# Shaping a helical minibinder against an archaeal DUF192 protein

The target is a DUF192 domain-containing protein from a Candidatus Woesearchaeota archaeon, and the sequence used here may be just one domain of it.

Target sequence: MIKNTTKKTVIAGECKKRRNILSKTFGLMLKNNITPLLFVFRREKIIPIHTLLVKKPIDLMYLDRQMKVVDIKKGLLPYRFYTPKARAMYVLELPAGYISKSRTSVGDLVNFK

The binding site combines positive charge with greasy surface. Target loops supply the basic Arg19, Arg42, Arg43 and Lys45, along with the nonpolar or aromatic Leu52, Leu53, Tyr79 and Phe81. A helical stretch adds Ile21, Leu22, Phe26, Met29 and Leu30.

Starting binder: MKELEKKVEKLKKKMKKEIGSNEIVGDIMEDAEDEVFAKYGDEIKEYAEIGRKGGEEAKKAVKKLVIKLMKELLKVGEKKFEEYLKKLN

The predicted pose of the binder on its target:
């Protein structure tokens, strides 16, 4: 369960956890359904995301080492390349609309269970 | 595409056998991925624009780029694996 502790809302129920964008997301991006996916990295860095093989819009949420939201991209369309505005250690890839439904904003704190 | 994913997993399994740590294997593959993104970022953006125009030729071109990126990931991953082993000895 992924929670916004600042807004006291639920962002997503279950998510898959990955360390690799290219090797794993290629296979997952070919699927028809977008499920919550959490990318976990070793260091804070600029983490671009591409949607070359994605078939539906997605929401992106970038989190720093302290689990604070540092950047949001709502409704990223297929065939895009998004470079975040801030360094992050986590990227949460969600079906479109999940960020708005949870009322999540930059600066909010997130918790993973 | 599935064949390349299997090759990446085979490389990671080989690395784990030699190194003995999934964390270090993950670090090597993360660094390899960063290098591929840094080297091919502009090409990815260009092909995203091509893919947006649509049509079967455009989709085929985007798929070929993805295949190329996976092949580069394998190449860079193996290179970094060998560099890691040299530093151990």
């Amino acid at each position: 369960m992924i929670k916004n502790t600042t807004k006291k809302t639920v962002i997503a129920g279950e998510c898959k956890k990955r360390r690799n964008i290219l090797s794993k997301t290629f296979g997952l991006m070919l699927k028809n359904n977008i499920t919550p996916l959490l990318f976990v990295f070793r260091r804070e860095k600029i983490i671009p995301i591409h949607t070359l093989l994605v078939k539906k819009p997605i929401d992106l949420m970038y989190l720093d080492r302290q689990m604070k939201v540092v950047d949001i991209k709502k409704g990223l369309l297929p065939y895009r390349f998004y470079t975040p505005k801030a360094r992050a250690m986590y990227v949460l890839e969600l079906p479109a609309g999940y960020i708005s439904k949870s009322r999540t904003s930059v600066g909010d704190l997130v918790n993973f269970k | 595409m599935k064949e390349l994913e299997k090759k990446v997993e085979k490389l990671k399994k080989k690395m784990k056998k030699e190194i003995g740590s999934n964390e270090i294997v993950g670090d090597i593959m993360e660094d390899a991925e960063d290098e591929v993104f840094a080297k091919y970022g502009d090409e990815i953006k260009e092909y995203a624009e091509i893919g947006r125009k649509g049509g079967e030729e455009a989709k085929k071109a985007v798929k070929k780029l993805v295949i190329k990126l996976m092949k580069e990931l394998l190449k860079v991953g193996e290179k970094k694996f060998e560099e890691y082993l040299k530093k151990l000895n």

This 89-residue minibinder meets the site with three helices. Helix 2 sets acidic side chains against the basic loops, helix 3 covers hydrophobic surface, and helix 1 lies against the helical stretch. No experiment stands behind what follows: the structures and the binding outcomes are all predictions. Each candidate is compared with the parent sequence, the best design so far, and its mutations carry forward only if it does better.

1. The first candidate pairs Lys12Thr in helix 1 with Ala48Phe in helix 2. Binder Lys12 hydrogen-bonds to target Asn20, and Ala48 rests against target Arg80. Set against the parent sequence, its predicted binding is far worse. Thr12 finds no steady partner, Phe48 meets target Phe81, and the binder shifts, losing contacts with target Leu22, Ser23 and Gly27. Either the bulky ring or the missing hydrogen bond could be responsible.

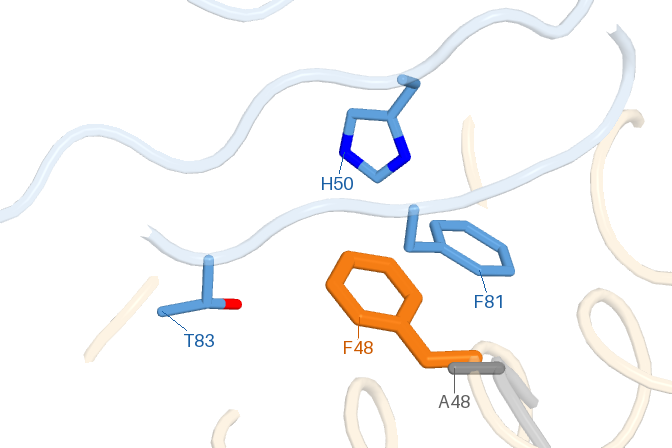
Ala48Phe near target His50, Phe81 and Thr83, with the old binder overlaid on the new pose, the old side chain gray, the new one orange and target residues blue. The close-ups each come from a single predicted structure, whose polar contacts are dashed; the text counts only contacts that most of the models share.

2. Gly26Asn changes a helix 2 residue that grazes target Arg19, while Lys63Tyr changes a helix 3 residue with no lasting target contact. Predicted engagement of the target stays about the same. Asn26 only brushes target Arg19 and Ile21, and Tyr63 lies against target Leu53. Contacts gained and lost elsewhere may cancel out, and neither mutation is kept.

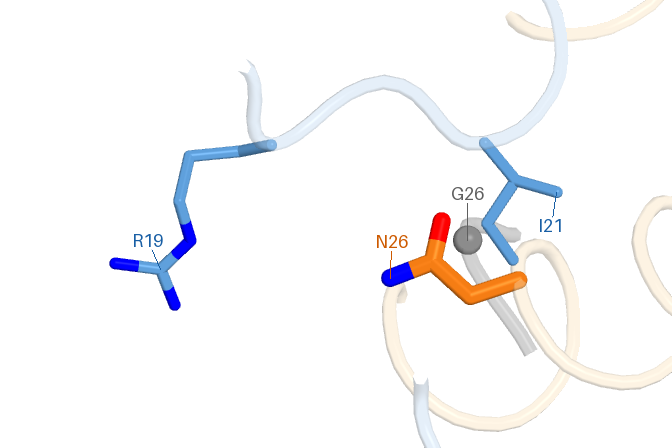
Gly26Asn beside target Arg19 and Ile21.

3. Lys63Tyr now comes alone, again replacing the unengaged lysine. The computed verdict is an improvement, and this becomes the parent sequence. Tyr63 packs against target Leu30 and Leu53, and the pose adjusts so that binder Lys12 and Met15 reach target Phe26. An aromatic ring plausibly covers the leucines better than a flexible, charged chain does. The comparison also suggests that Asn26 offsets this benefit in candidate 2.

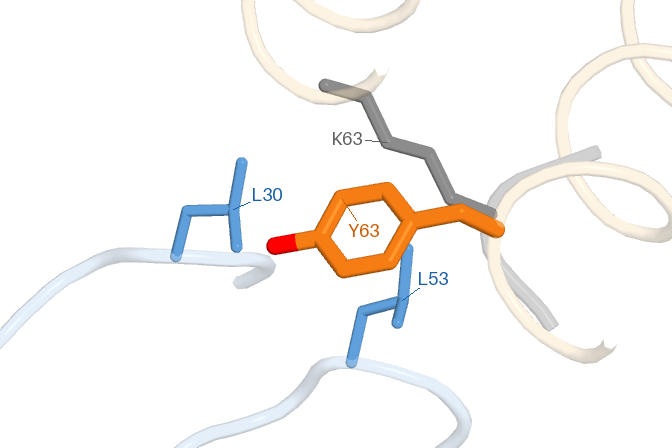
Lys63Tyr with target Leu30 and Leu53.

4. Gly41Met adds a side chain in helix 2, where glycine hardly reaches target Phe81. Against the parent sequence, it likely ties on predicted binding. Met41 does settle onto Phe81, but the extra contact may only just repay the cost of ordering a flexible side chain. Glycine stays.

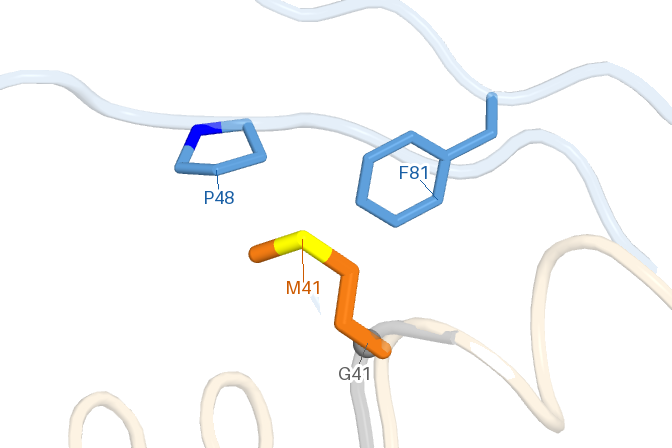
Gly41Met near target Pro48 and Phe81.

5. Glu9Lys reverses the charge of a helix 1 residue that skims target Leu30. For modelled binding, the mutation is inconsequential. Lys9 and binder Glu5 now lean on Leu30, while binder Lys16 comes near the like-charged target Arg18. Position 9 seems to tolerate either charge, perhaps because its neighbor in this pose is nonpolar. Glutamate stays.

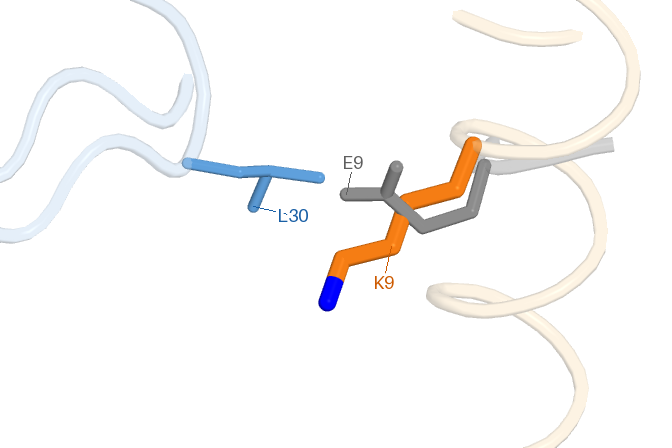
Glu9Lys next to target Leu30.

6. Asp27Gln and Glu30Ser neutralize two acids in helix 2. Asp27 forms salt bridges with target Arg19 and Arg42. Glu30 bridges to target Arg19 and Lys45, lies against Phe41 and hydrogen-bonds to the Arg42 backbone. In this model, the pair leaves the binder far worse at binding the target. Gln27 and Ser30 make only glancing contacts, and the binder moves. Losing the charge network is the likely cause, though the share of each acid is unknown.

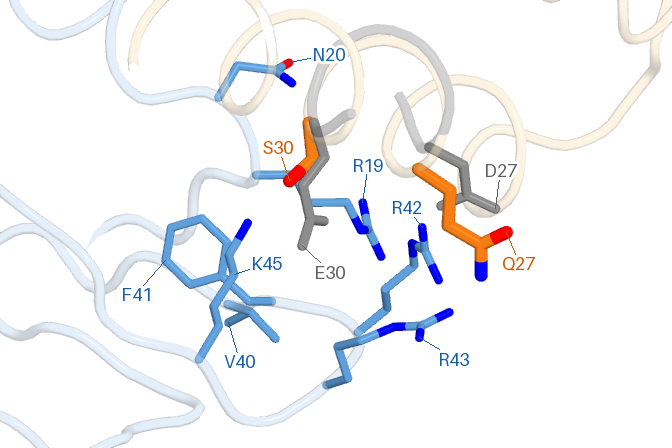
Asp27Gln and Glu30Ser facing target Arg19, Phe41, Arg42 and Lys45.

7. Lys59Ile replaces a helix 3 lysine that lightly touches target Tyr79. Compared with the parent sequence, its binding is predicted to be worse. Ile59 packs against Tyr79, but helix 1 loses contacts with target Phe26, and binder Asp31 loses its salt bridge to target Arg43. The local gain apparently costs more elsewhere.

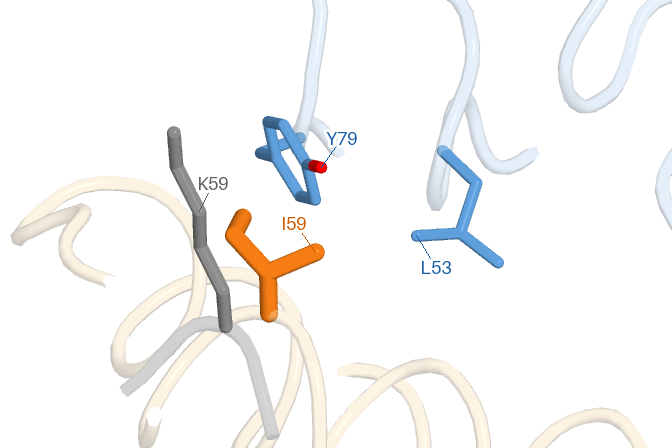
Lys59Ile near target Leu53 and Tyr79.

8. Ala48Ile enlarges the small helix 2 residue that sits against target Arg80. Predicted engagement of the target wanes. Ile48 reaches target Leu52, Tyr79, Arg80 and Phe81, yet binder Val66 trades Leu52 for target Phe26, and binder Asp31 parts from target Arg43. Together with candidate 1, this suggests that bulk at position 48 disturbs how the helices sit.

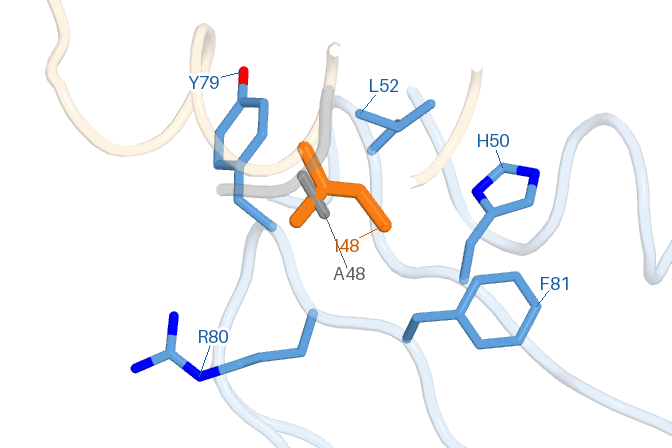
Ala48Ile among target Leu52, Tyr79, Arg80 and Phe81.

9. Lys12Met and Gly26His come together. Lys12 lies against target Phe26, and Gly26 is at the edge of contact with target Arg19 and Asn20. The prediction is an improvement, so both enter the parent sequence. Met12 meets target Met29, while His26 packs along Arg19 and makes a backbone hydrogen bond with Asn20. A nonpolar match and fuller contact with the loop are both plausible gains, but neither mutation can be credited alone.

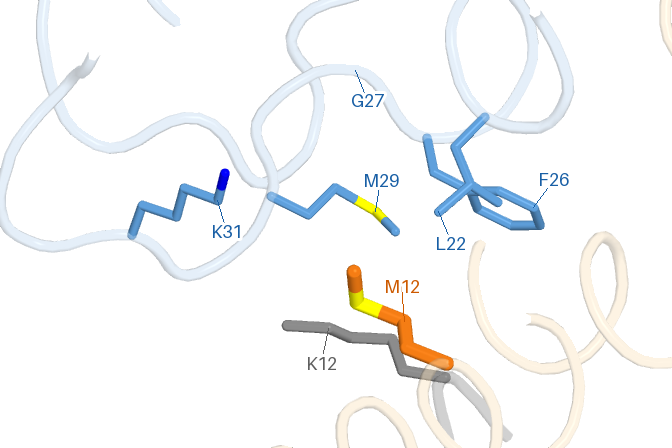
Lys12Met near target Leu22, Phe26 and Met29.

10. Met29Phe in binder helix 2 is paired with Leu73Arg in helix 3. Both original residues touch target Ile21, and Leu73 also touches target Phe26. The candidate likely loses to the parent sequence on predicted binding. Phe29 has no stable contact, while Arg73 lies against target Leu22 and hydrogen-bonds to the backbone there and at Asn20. Those bonds may not make up for lost hydrophobic packing and an added positive charge near a basic site.

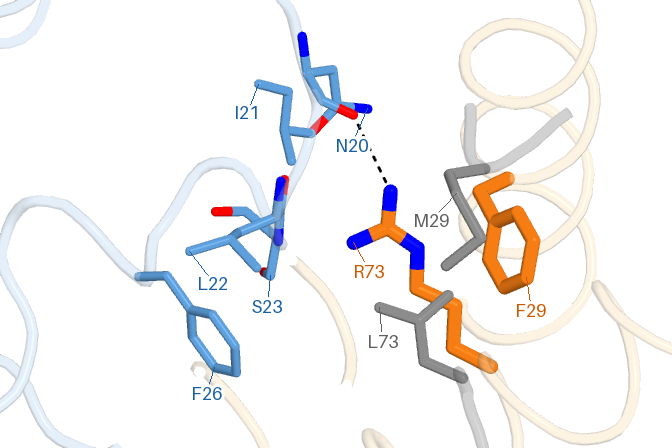
Met29Phe and Leu73Arg around target Asn20, Ile21, Leu22 and Phe26.

11. Lys16Met removes a helix 1 positive charge near target Arg18, and Tyr63Gln removes the ring covering target Leu30 and Leu53. For computed binding, the combination is very harmful. Met16 finds target Phe26 and Gln63 finds target Leu52, but the binder repositions and its Val8 leaves Leu30. Relieving repulsion would ordinarily help, so the lost tyrosine is the likelier culprit, although Met16 may contribute.

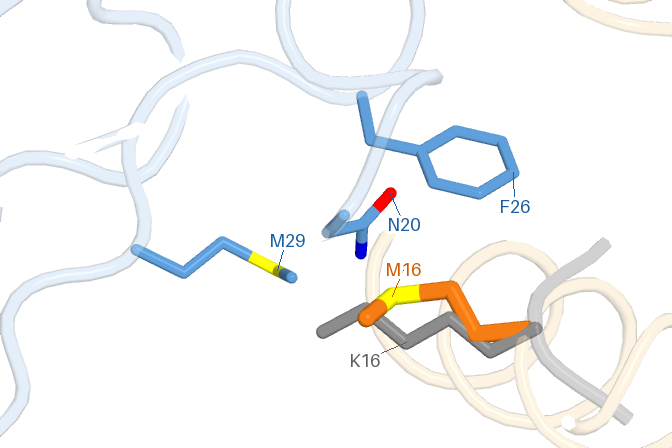
Lys16Met near target Asn20, Phe26 and Met29, with the old binder overlaid on the new pose.

12. Arg52Lys accompanies Tyr63Ala. In helix 2, Arg52 hydrogen-bonds to the backbone of target Tyr79 and packs against both Tyr79 and the like-charged Arg80. Tyr63 covers target Leu30 and Leu53. In the model, this binder appears worse at binding the target. Lys52 scarcely reaches Arg80, and Ala63 sits against target Leu52 in a shifted pose. Each mutation gives up contacts, so both may share the blame.

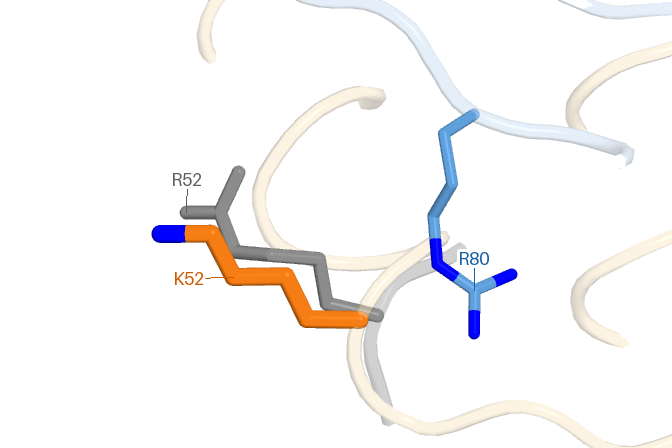
Arg52Lys beside target Arg80, with the old binder overlaid on the new pose.

13. Tyr63Lys and Lys64Asp alter neighbors in helix 3, the first resting on target Leu30 and Leu53 and the second without a steady partner. Predicted binding comes out worse than for the parent sequence. Lys63 merely grazes Leu53, Asp64 remains unengaged, and helix 1 sheds hydrophobic contacts. Undoing the gain of candidate 3 is the simplest explanation, though Asp64 could also matter.

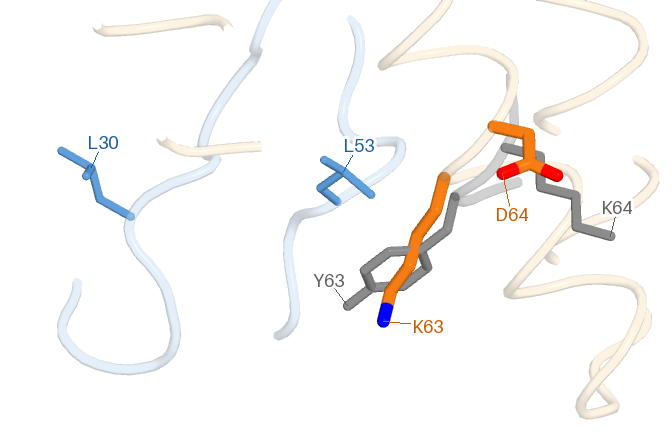
Tyr63Lys and Lys64Asp with target Leu30 and Leu53.

14. Gly41Met returns in the current parent sequence, where the glycine has no consistent target contact. Modelled engagement persists essentially unchanged. Met41 again lies on target Phe81, so in two backgrounds this added contact brings no clear benefit. Glycine is retained.

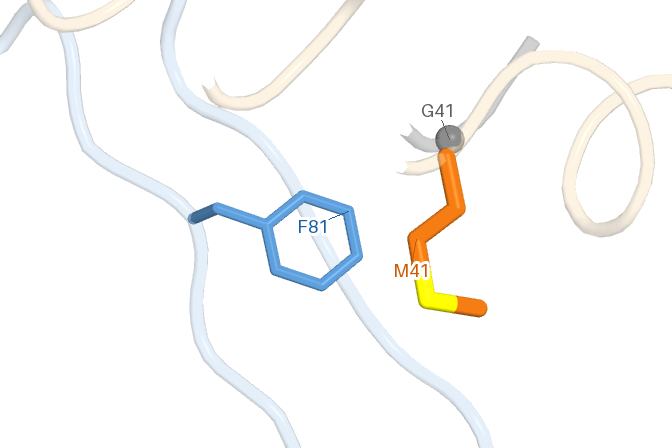
Gly41Met beside target Phe81.

15. Tyr63Phe removes a hydroxyl and Val66Leu lengthens a side chain, both in helix 3. Tyr63 touches target Leu30 and Leu53, and Val66 touches target Met29, Leu52 and Leu53. The predicted result is a setback. Phe63 keeps only Leu53, Leu66 loses Met29, and binder Ile44 comes off Leu52. This patch seems sensitive to shape as well as hydrophobicity, though the two effects cannot be separated.

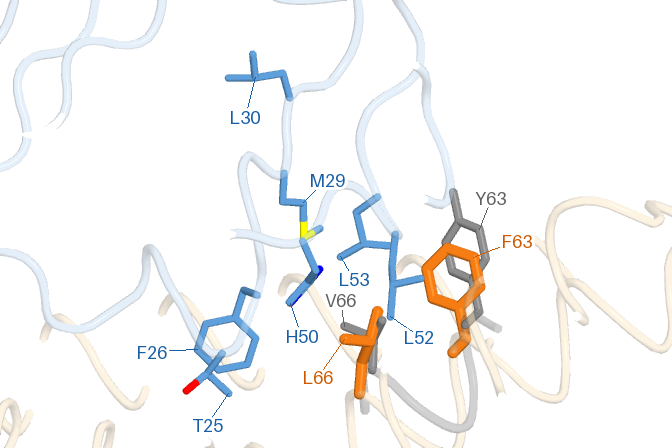
Tyr63Phe and Val66Leu near target Met29, Leu30, Leu52 and Leu53.

16. Met12Glu and His26Gln replace the methionine on target Met29 and the histidine against target Arg19 and Asn20. A tie with the parent sequence is the likely reading of the predicted binding. Glu12 only skims target Leu22 and Phe26, while Gln26 still packs along Arg19. Methionine and histidine therefore seem replaceable, and the shared Arg19 contact may be what counts. The parent sequence stands.

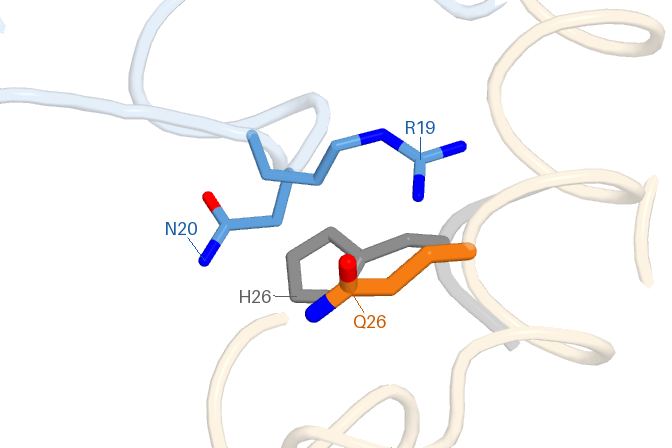
His26Gln beside target Arg19 and Asn20.

17. Phe37Met swaps a rigid ring for a flexible chain in helix 2, where Phe37 contacts target Lys24, Pro48, His50 and Phe81. For predicted binding, the mutation is beneficial, and it is kept. Met37 holds on to Pro48 and Phe81 and trades the others for target Leu22. Helix 1 also gains contacts with target Ser23, Gly27 and Leu30, although packing against target Ile21 is lost. Methionine may adapt to this surface and let the helices seat better.

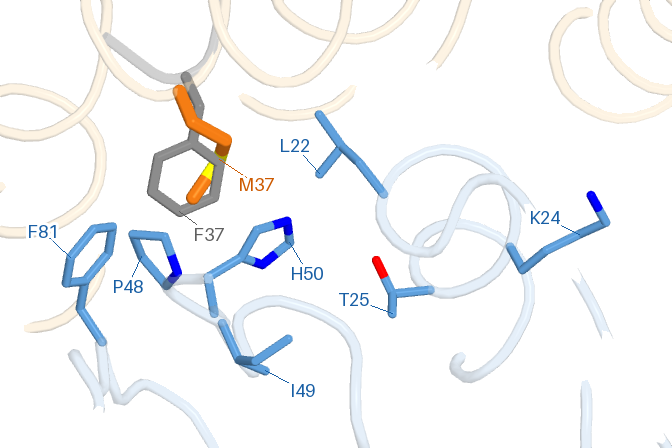
Phe37Met among target Leu22, Lys24, Pro48, His50 and Phe81.

Candidate 17 is the best design overall. It carries Lys12Met, Gly26His, Phe37Met and Lys63Tyr, has a confidently modelled interface, and is predicted to bind far better than the starting binder.

Final binder: MKELEKKVEKLMKKMKKEIGSNEIVHDIMEDAEDEVMAKYGDEIKEYAEIGRKGGEEAKKAVYKLVIKLMKELLKVGEKKFEEYLKKLN

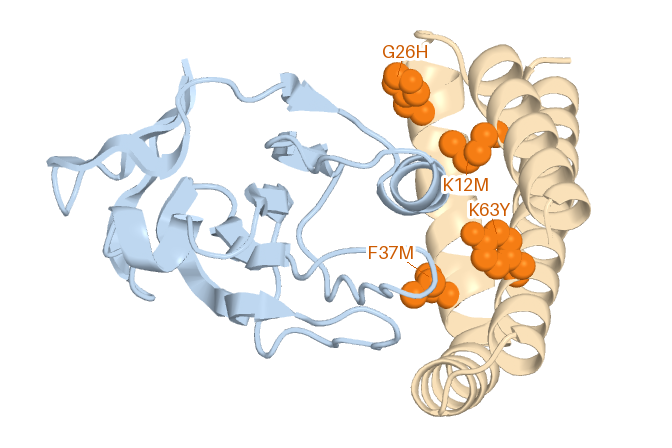
The final complex, with the target pale blue, the binder pale orange and side chains that differ from the start as orange spheres.

The predictions favor a binder that meets this target's basic loops with acids. Binder Asp27 and Glu30 sit at the center of a network with target Arg19, Arg42 and Lys45, and neutralizing both is very costly. Binder Glu23, Asp31 and Asp34 add further salt bridges. Nearby, histidine or glutamine at binder position 26 can lie along target Arg19, though each is seen only alongside a mutation at position 12.

On the hydrophobic surface, the predictions favor a close fit. The best-supported choices in the binder are tyrosine at 63, which ends up against target Met29 and Leu53, and methionine at 37, against target Leu22, Pro48 and Phe81. Small alanine is favored at 48 and lysine over isoleucine at 59. Paired mutations also suggest keeping binder Met29, Arg52, Val66 and Leu73, while positions 9 and 41 tolerate the changes tried.

The models argue against stripping the central acids, replacing binder Tyr63 or crowding position 48. They also caution against adding hydrophobic contact for its own sake, since a side chain that touches more of the target can leave predicted binding unchanged or weaker.